# An antibody Fv against a WapI family immunity protein

The starting design is an antibody Fv seated on a largely acidic face of its target, a WapI family immunity protein from Lachnospiraceae.

Target: MDNKLELNLDGTLVTLQIEDYKKRDWCNCTMRVHSDFISYDLCDDETFESDEIDIMITWFKKLLSGDIEEIEELEFTEPFVEFQLYPATEDCDVSADWRFCLWYDEETRKQVFTNNYLILDMDRDDIEMLVKYLESLSD

Starting design: VH: EVQLVESGAEVKKPGSSVKVSCKASGGISSNNAITWVRQAPGQGLEWVGGFLLRRGTANYAQKFQGRVTITADESTSTAYMELTSLTSEDTAVYYCARSTSRSYRDLDPWGQGTLVTVSS VL: DIQLTQSPSSLSASVGDRVTITCQASQDVYYRLNWYQQKPGKAPNLLIYDIDELQTGVPSRFRGSGSGTDFTFTISSLQPEDIATYYCQQSDLKTVTFGQGTRLEIK

This is the structural model for those sequences.
């Protein structure tokens, strides 16, 4: 399969590429989020430890299978992204928020993270595509 | 090689507070976390809390929430733990430990420990 | 919160014996499982990190193994200087948990 994930989240294009998958180590990622008025790029940066990818797979699979009863939050060592997982209700199927932390470069520090986020909704199909991509990394 | 040196032993009365310091000879940076662990006489290791320099945040064990404040000062390479409303149950050796990761993952090295005795 | 249960809580063994200590987590801890040695009157010392990686300077008689929720710490040939209490430890982004400890004595 392709070595990158591409999603269309309500007209916003998201790409994720794990550049250098390393078991028991940092995995460098390139992420792009783009629409007519938003451009967010993370280029080949240490974003996830490999066990954090395993954690994502485990929790998203639990979400998809109905094994989660409460809203859950996934946070990571690096604060570039977060997810919020919404279990199914009587009226709505499972969903998730993919949250992208807005940050900027500072001369004395590589990156400064803010309390502002771009938040994009994922439906079941989006979540399934993410899980499939993440599972393909260990092949 | 990094060494952690803690402040000296303290004797405190119930209801007071204590602030223990931990100085890292090799420095601390945003690639580190600092953890505080205590051990009451004859007991096991109990996590008190820690500070993630990368995120600039502290986390506390629920047992200590509201009574403990943990900070770190990168410019002096010193971390602090302040525990308030002391009781005799807080009598313990308080260790600091550093992680080489950006999270609380690998606790190495440890400080020598600070005995805090709470007695009337 | 994640709980770690060590077994046994204490044991005695002879020099040269193989010693095994187990640690069971209440949920998956992935690779985030470490082992520490604490000798009487001293601070703990990291022996094994990430389940099975020996810390620098740690003798090869010490070994870790396991996955998911079930982990094992082994001393292949017990030495007199191995008298200590041994702890497993896990961490996530917000918490750290230690097992209750296993006290090891030499017969």
């Amino acid at each position: 399969m392709d070595n990158k994930l591409e999603l269309n989240l309500d007209g916003t294009l998201v790409t994720l590429q794990i550049e250098d998958y390393k078991k028991r180590d940092w995995c460098n990622c390139t992420m792009r989020v783009h629409s007519d008025f938003i451009s967010y790029d993370l280029c080949d940066d240490e974003t996830f430890e490999s066990d954090e990818i395993d954690i994502m797979i485990t929790w998203f699979k639990k979400l998809l299978s109905g094994d989660i009863e409460e809203i859950e939050e996934l946070e990571f060592t690096e604060p570039f992204v977060e997810f919020q997982l919404y279990p199914a209700t009587e009226d709505c199927d499972v969903s998730a928020d993919w949250r992208f932390c807005l940050w900027y470069d500072e001369e004395t520090r590589k990156q400064v993270f803010t309390n502002n986020y771009l938040i994009l909704d994922m439906d079941r199909d989006d979540i399934e595509m993410l899980v499939k991509y993440l599972e393909s990394l260990s092949d | 090689e990094v060494q952690l040196v803690e402040s000296g032993a303290e004797v405190k009365k119930p209801g007071s507070s204590v602030k223990v310091s931990c100085k890292a000879s090799g420095g601390i940076s945003s690639n580190n976390a600092i953890t505080w662990v205590r051990q009451a006489p004859g007991q096991g290791l109990e996590w008190v809390g820690g500070f993630l320099l990368r995120r600039g945040t502290a986390n506390y064990a629920q047992k200590f929430q509201g009574r403990v404040t943990i900070t770190a000062d990168e410019s002096t390479s010193t971390a602090y733990m302040e525990l308030t409303s002391l009781t005799s149950e807080d009598t313990a050796v308080y260790y600091c430990a550093r992680s080489t990761s950006r999270s609380y993952r690998d606790l190495d090295p440890w400080g020598q420990g600070t005995l805090v005795t709470v007695s009337s | 919160d994640i709980q770690l249960t060590q077994s046994p809580s204490s044991l005695s063994a002879s020099v040269g014996d193989r010693v095994t200590i187990t640690c069971q987590a209440s949920q998956d801890v992935y690779y985030r499982l470490n082992w520490y040695q604490q000798k009487p009157g001293k601070a703990p010392n990291l022996l094994i990190y990430d389940i099975d990686e020996l810390q620098t300077g740690v003798p090869s008689r010490f070994r870790g193994s396991g996955s998911g929720t079930d982990f094992t710490f082994t001393i292949s040939s017990l030495q007199p200087e191995d008298i200590a209490t041994y702890y497993c430890q896990q961490s996530d982004l917000k918490t750290v948990t230690f097992g209750q400890g296993t006290r090891l004595e030499i017969k």

Numbering is sequential along each chain, and residues not marked heavy or light are the target's. Heavy Arg54, Arg102 and Arg105 and light Arg32 and Lys94 meet target carboxylates, while light Asp52 and Glu53 pair with the target's Arg24. Light Tyr30, Tyr31 and Leu93 add packing. All structures and outcomes here are model predictions, not experimental results.

## Light Y30R, Y31E and R32Y

Light Tyr30 rests on Asp51, Asp54 and Ile55, light Tyr31 on Lys23 and Arg24, and light Arg32 salt-bridges Asp51 and Glu52. When it comes to this mutant, predicted binding gets far worse. No reliable pose emerges, so the lost salt bridges are only a suspected cause.

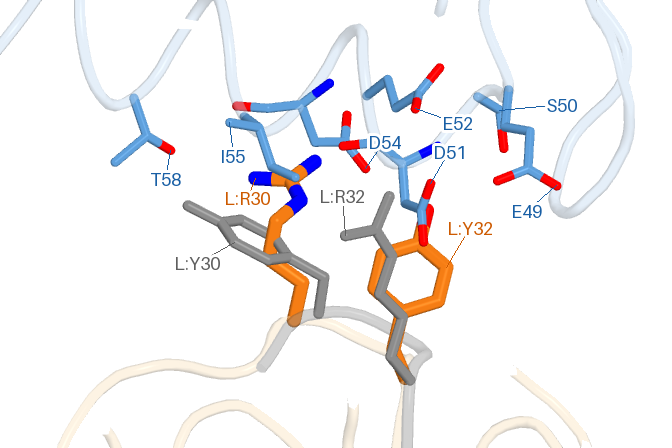
Light Y30R and R32Y overlaid on the parent pose near Asp51, Glu52 and Ile55, with old side chains gray, new ones orange and target residues blue. Only one of the repeated predictions is pictured each time, with dashes for its possible hydrogen bonds; the discussion ignores those that don't recur across predictions.

## Heavy R54Y and R102S, light Y30A

Both heavy arginines pair with Glu78, heavy Arg102 also reaches Glu46 and Trp26, and light Tyr30 covers the Ile55 helix. Bearing these substitutions, the Fv is expected to bind far less strongly. It cannot be placed with confidence, perhaps because Glu78 loses both partners.

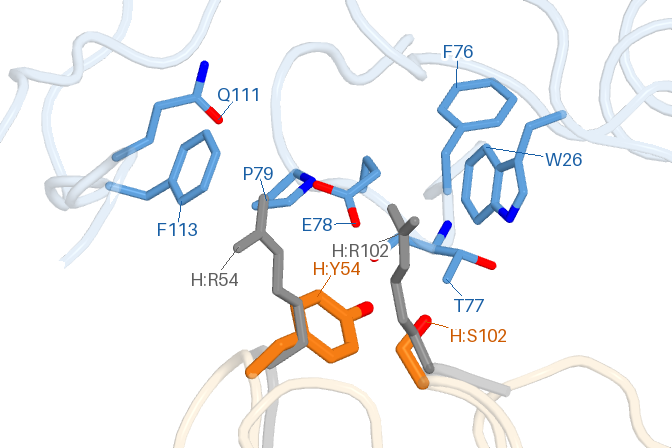
Heavy R54Y and R102S overlaid on the parent pose near Trp26 and Glu78.

## Heavy S103A, light Y31L, D52V and L93F

Heavy Ser103 grazes Thr77, light Tyr31 and Asp52 hold the target's Arg24, and light Leu93 lies against Glu75 and Phe76. Following these changes, the Fv is predicted to bind less tightly. Light Phe93 and heavy Arg55 gain contacts with Thr77, but light Leu31 and Val52 only brush the target's Arg24, a loss that probably outweighs those gains.

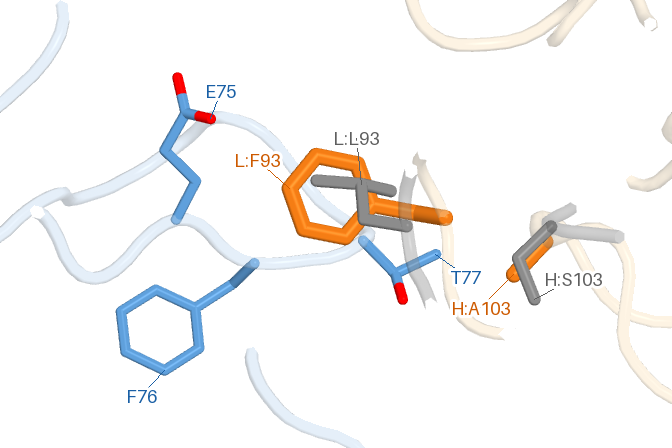
Light L93F and heavy S103A beside Glu75, Phe76 and Thr77.

## Light E53L

Light Glu53 forms a salt bridge with Arg24. The mutant shows improved computed binding and becomes the parent sequence. Light Leu53 now packs against Arg24. With light Asp52 already supplying a countercharge, nonpolar contact may be worth more than a second acid near an acidic target.

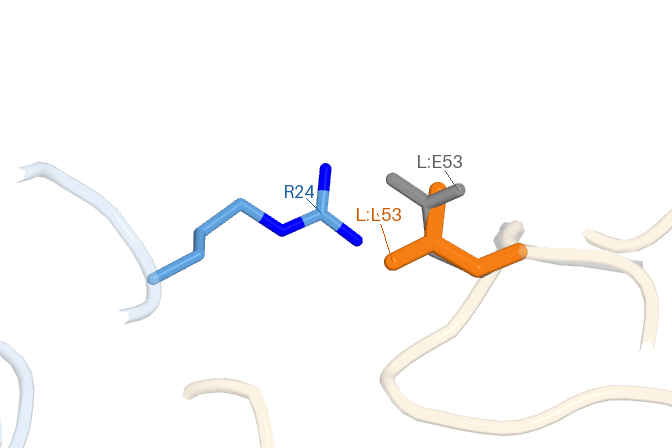
Light E53L beside Arg24.

## Light Y30N, D52A and L53N

Light Tyr30 sits on Asp54 and Ile55, while light Asp52 and Leu53 engage the target's Arg24. By the model's reckoning, this mutant is a far weaker binder than the parent sequence. The pose shifts: light Asn30 hydrogen-bonds to the Glu73 backbone, and light Asp28 approaches the like-charged Glu72. Both changed contacts with Arg24 vanish, plausibly releasing an anchor.

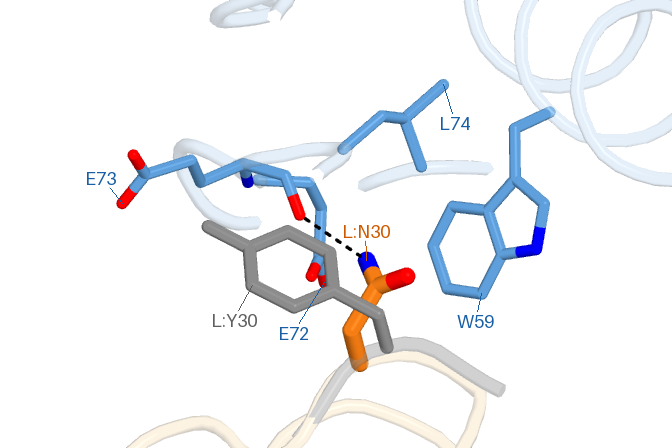
Light Y30N near Glu72 and Glu73, with the parent overlaid on the new pose.

## Heavy R105K, light Y31E and R32Y

Heavy Arg105 pairs with Glu49 and Asp51, light Tyr31 leans on Arg24, and light Arg32 also bridges to Asp51. With these changes, modelled binding gets much worse. There is no dependable pose, but removing a cation and adding an acid probably suits this acidic patch poorly.

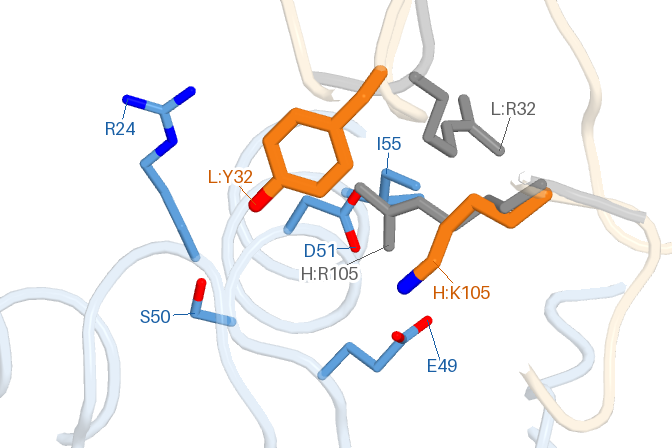
Light R32Y and heavy R105K overlaid on the parent pose near Glu49 and Asp51.

## Light R32I

Light Arg32 lies against Asp51 and pairs with its charge. Bearing this one substitution, the Fv is predicted to bind far less strongly. Its placement becomes uncertain. Isoleucine has neither arginine's reach nor its charge, which suggests that the salt bridge matters greatly.

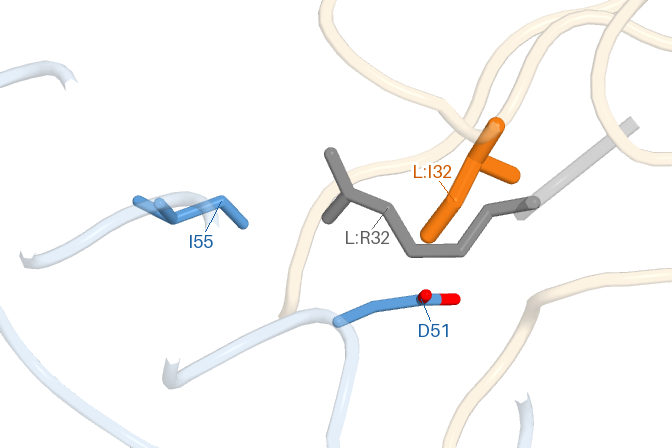
Light R32I with Asp51 and Ile55.

## Light Y31I

Light Tyr31 packs against Arg24. Following this change, the Fv is expected to bind about as tightly as the parent sequence, which is retained. Light Ile31 touches Asp51 instead, and light Tyr30 trades packing on Asp54 for a hydrogen bond to Trp59, apparently an even exchange.

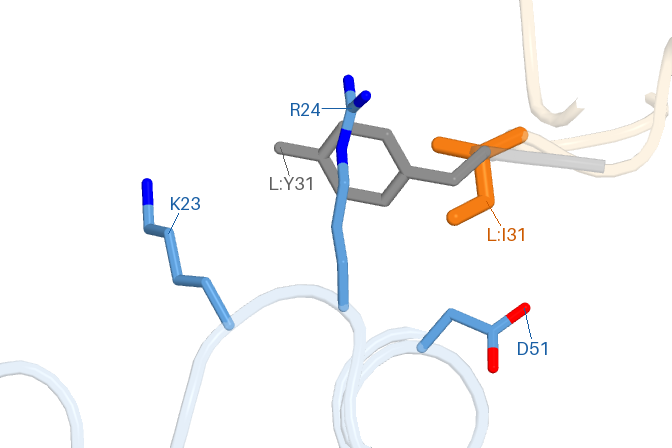
Light Y31I among Lys23, Arg24 and Asp51.

## Heavy T100D and D106R, light Y30F and Y31I

Neither heavy residue has a lasting target contact; light Tyr30 touches Asp54 and Ile55, and light Tyr31 touches Arg24. The mutant shows improved predicted binding, and all four changes carry forward. Light Phe30 rests on Ile55 and Thr58, and light Ile31 on Asp51. Phenylalanine may suit that less polar stretch of helix, though the heavy changes, still out of contact, could act indirectly.

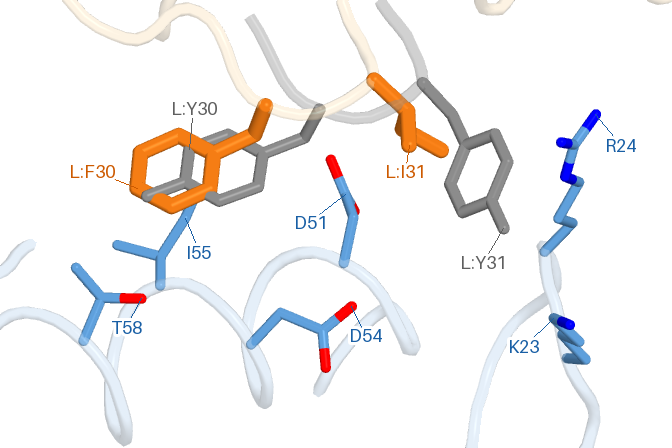
Light Y30F and Y31I near Arg24, Asp51, Ile55 and Thr58.

## Heavy S30T and R55K, light D52E and L53A

Heavy Ser30 has no stable partner, heavy Arg55 hydrogen-bonds to the Phe76 backbone and touches Phe113, and both light residues hold Arg24. By the model's reckoning, this is a much weaker binder. Heavy Lys55 only skims Phe76 and Thr77, and light positions 50, 52 and 53 lose their contacts with Arg24. Charges are conserved, so side-chain shape probably matters too.

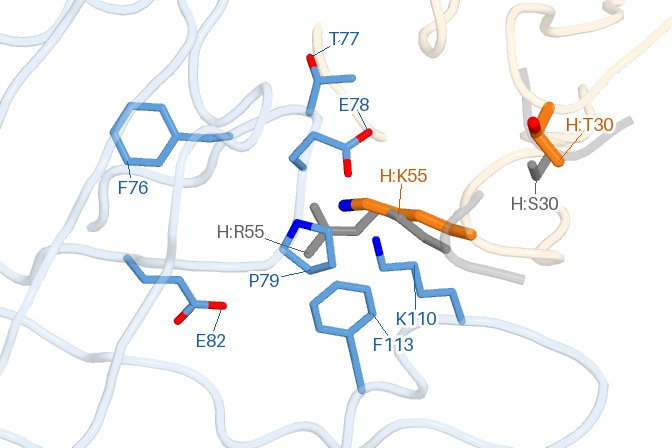
Heavy R55K and S30T with Phe76, Thr77 and Phe113.

## Heavy S30D and L52I, light I51A

None of these residues touches the target consistently. For this mutant, predicted binding gets better, and it becomes the parent sequence. Heavy Asp30 forms a salt bridge with Arg109, and light Ile31 adds packing on Arg24. The new charge pair is the likeliest explanation, although the other two changes, which make no steady contact, may contribute.

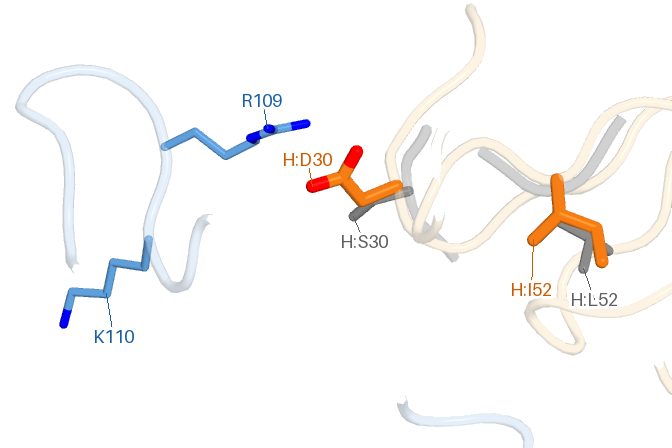
Heavy S30D and L52I with Arg109 and Lys110.

## Heavy R54M, light I31K and L93F

Heavy Arg54 engages Glu78, Gln111 and Phe113, light Ile31 touches Arg24 and Asp51, and light Leu93 spans Glu75 to Thr77. Bearing these substitutions, the Fv is computed to bind far less strongly. Heavy Met54 keeps only packing on Glu78, and light Lys31 puts positive charge beside Arg24. Light Phe93 retains leucine's contacts, so electrostatics seems the likelier cause.

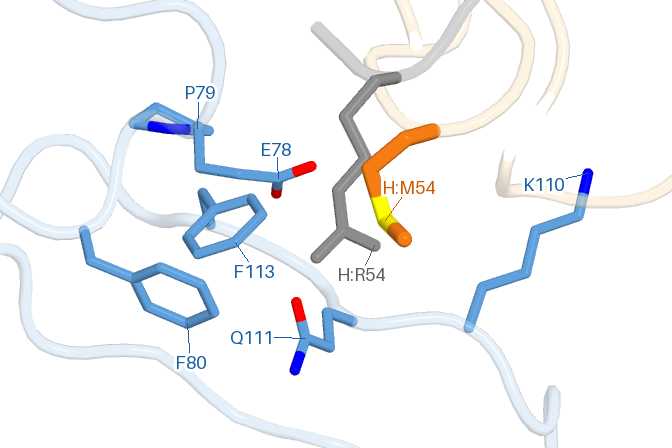
Heavy R54M near Glu78, Gln111 and Phe113.

## Light F30N, I31W and L93S

Light Phe30 covers Ile55 and Thr58, light Ile31 meets Arg24 and Asp51, and light Leu93 lines the Phe76 loop. Following these changes, the Fv is expected to bind much less tightly. No trustworthy pose is available; two packing residues turn polar and tryptophan adds bulk, any of which could hurt.

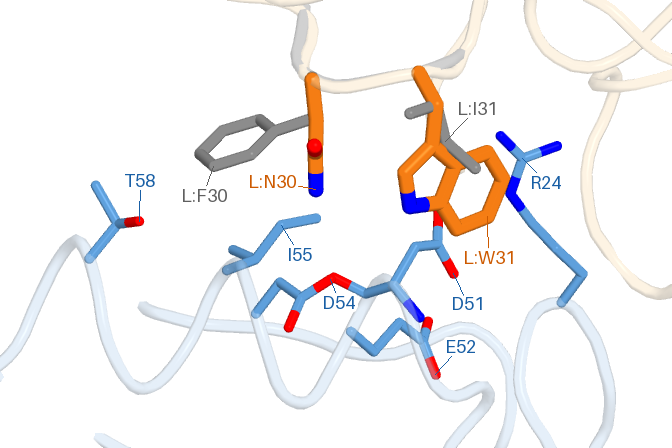
Light I31W and F30N overlaid on the parent pose near Arg24, Asp51 and Ile55.

## Heavy R102T, light R32G, L53W and L93N

Heavy Arg102 holds Trp26, Glu46 and Glu78, and light Arg32 holds Asp51 and Glu52. Light Leu53 now only grazes Arg24, while light Leu93 lines the Phe76 loop. The mutant shows reduced predicted binding. It docks differently, with heavy Thr102 hydrogen-bonding to Glu49 and Thr77, light Trp53 on Arg24 and light Asn93 on Ile55. These contacts seemingly fail to repay the lost salt bridges.

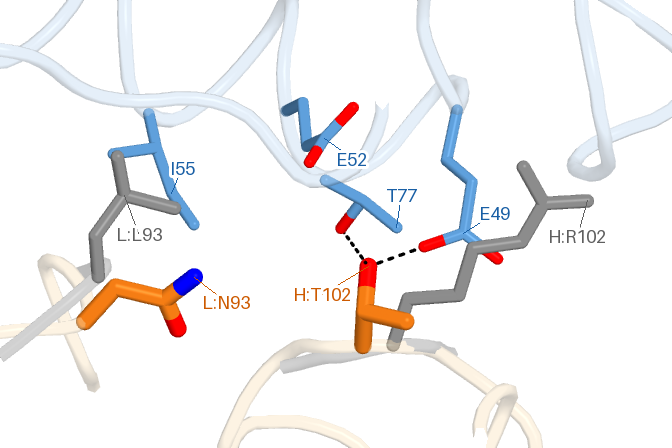
Heavy R102T and light L93N near Glu49, Ile55 and Thr77, with the parent overlaid on the new pose.

## Heavy S29D and R54Y, light I31M

Heavy Ser29 lacks a steady contact, heavy Arg54 bridges to Glu78, and light Ile31 touches Arg24 and Asp51. By the model's reckoning, this mutant is far weaker than the parent sequence. Heavy Tyr54 lies on Pro79 and Phe113, and light Met31 scarcely reaches Arg24. Heavy Arg55 loses its backbone bond and heavy Arg102 leaves Trp26 and Glu46, suggesting that the disturbance spreads.

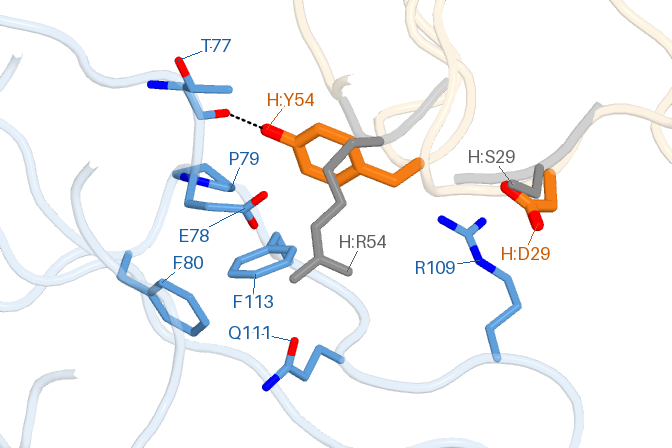
Heavy R54Y and S29D with Glu78, Pro79 and Phe113.

## Heavy R105W

Heavy Arg105 bridges Glu49 and Asp51. When it comes to tryptophan here, predicted binding gets far worse. The ring finds no lasting contact, and although light Arg32 picks up Glu49, one arginine apparently cannot do the work of two.

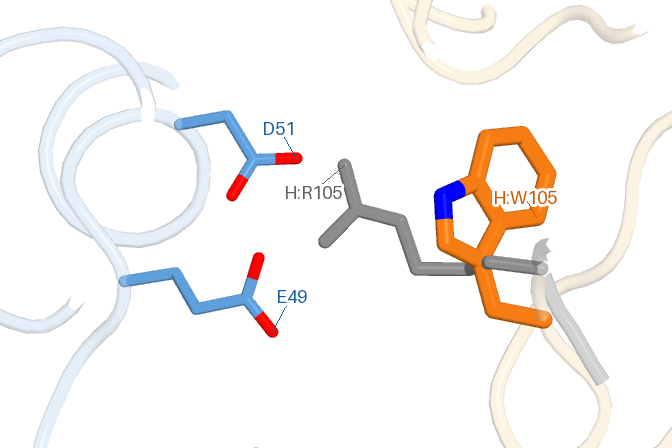
Heavy R105W with Glu49 and Asp51.

## Light L93R

Light Leu93 packs along Glu75, Phe76 and Thr77. Bearing arginine instead, the Fv is predicted to bind far less strongly. No convincing pose remains to explain why, but this spot probably needs nonpolar packing despite the nearby acids.

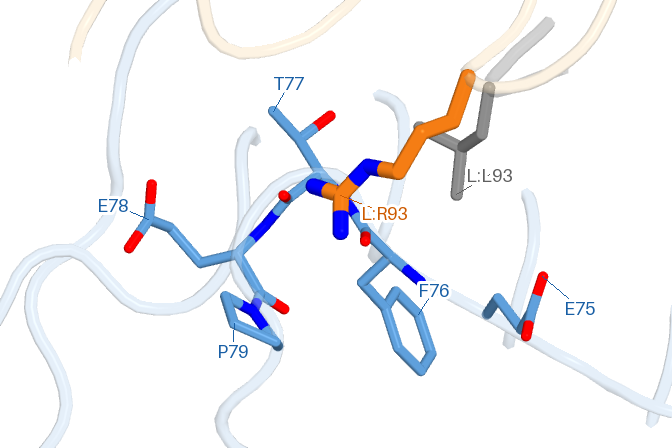
Light L93R overlaid on the parent pose near Glu75, Phe76 and Thr77.

## The best design and what the target favors

The best design carries heavy S30D, L52I, T100D and D106R with light Y30F, Y31I, I51A and E53L. It is predicted to bind far better than the start, through a confidently modelled interface.

Final design: VH: EVQLVESGAEVKKPGSSVKVSCKASGGISDNNAITWVRQAPGQGLEWVGGFILRRGTANYAQKFQGRVTITADESTSTAYMELTSLTSEDTAVYYCARSDSRSYRRLDPWGQGTLVTVSS VL: DIQLTQSPSSLSASVGDRVTITCQASQDVFIRLNWYQQKPGKAPNLLIYDADLLQTGVPSRFRGSGSGTDFTFTISSLQPEDIATYYCQQSDLKTVTFGQGTRLEIK

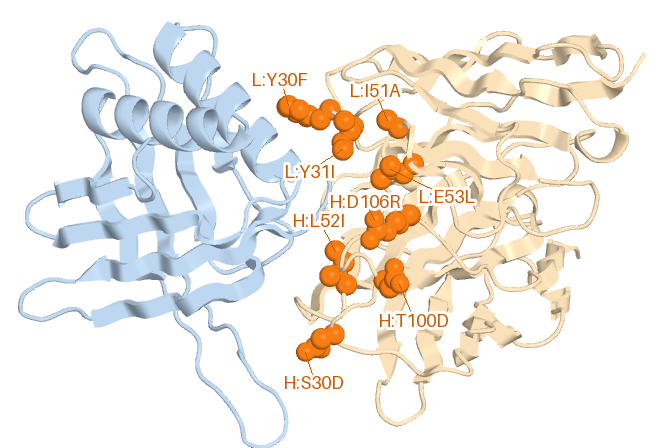
The final complex, with the target pale blue, the Fv pale orange and changed side chains as orange spheres.

The predictions favor arginines facing the target's acids. The clearest cases, each tested alone, are light Arg32 and heavy Arg105 around Glu49, Asp51 and Glu52. Heavy Arg54 and heavy Arg102 at Glu78, and heavy Arg55 at the Phe76 backbone, also look important, though only combined changes test them.

The target's basic residues appear to favor one acid each: heavy Asp30 for Arg109 and light Asp52 for Arg24, with leucine preferred over a second acid at light 53. Nonpolar packing completes the interface, with light Phe30 on Ile55 and Thr58, light Leu93 along the Phe76 loop, and isoleucine or tyrosine at light 31.

The predictions argue against removing those arginines, loosening the hold on Arg24, or assuming that same-charge swaps are harmless. They also disfavor putting positive charge at the packing positions simply because the target is acidic.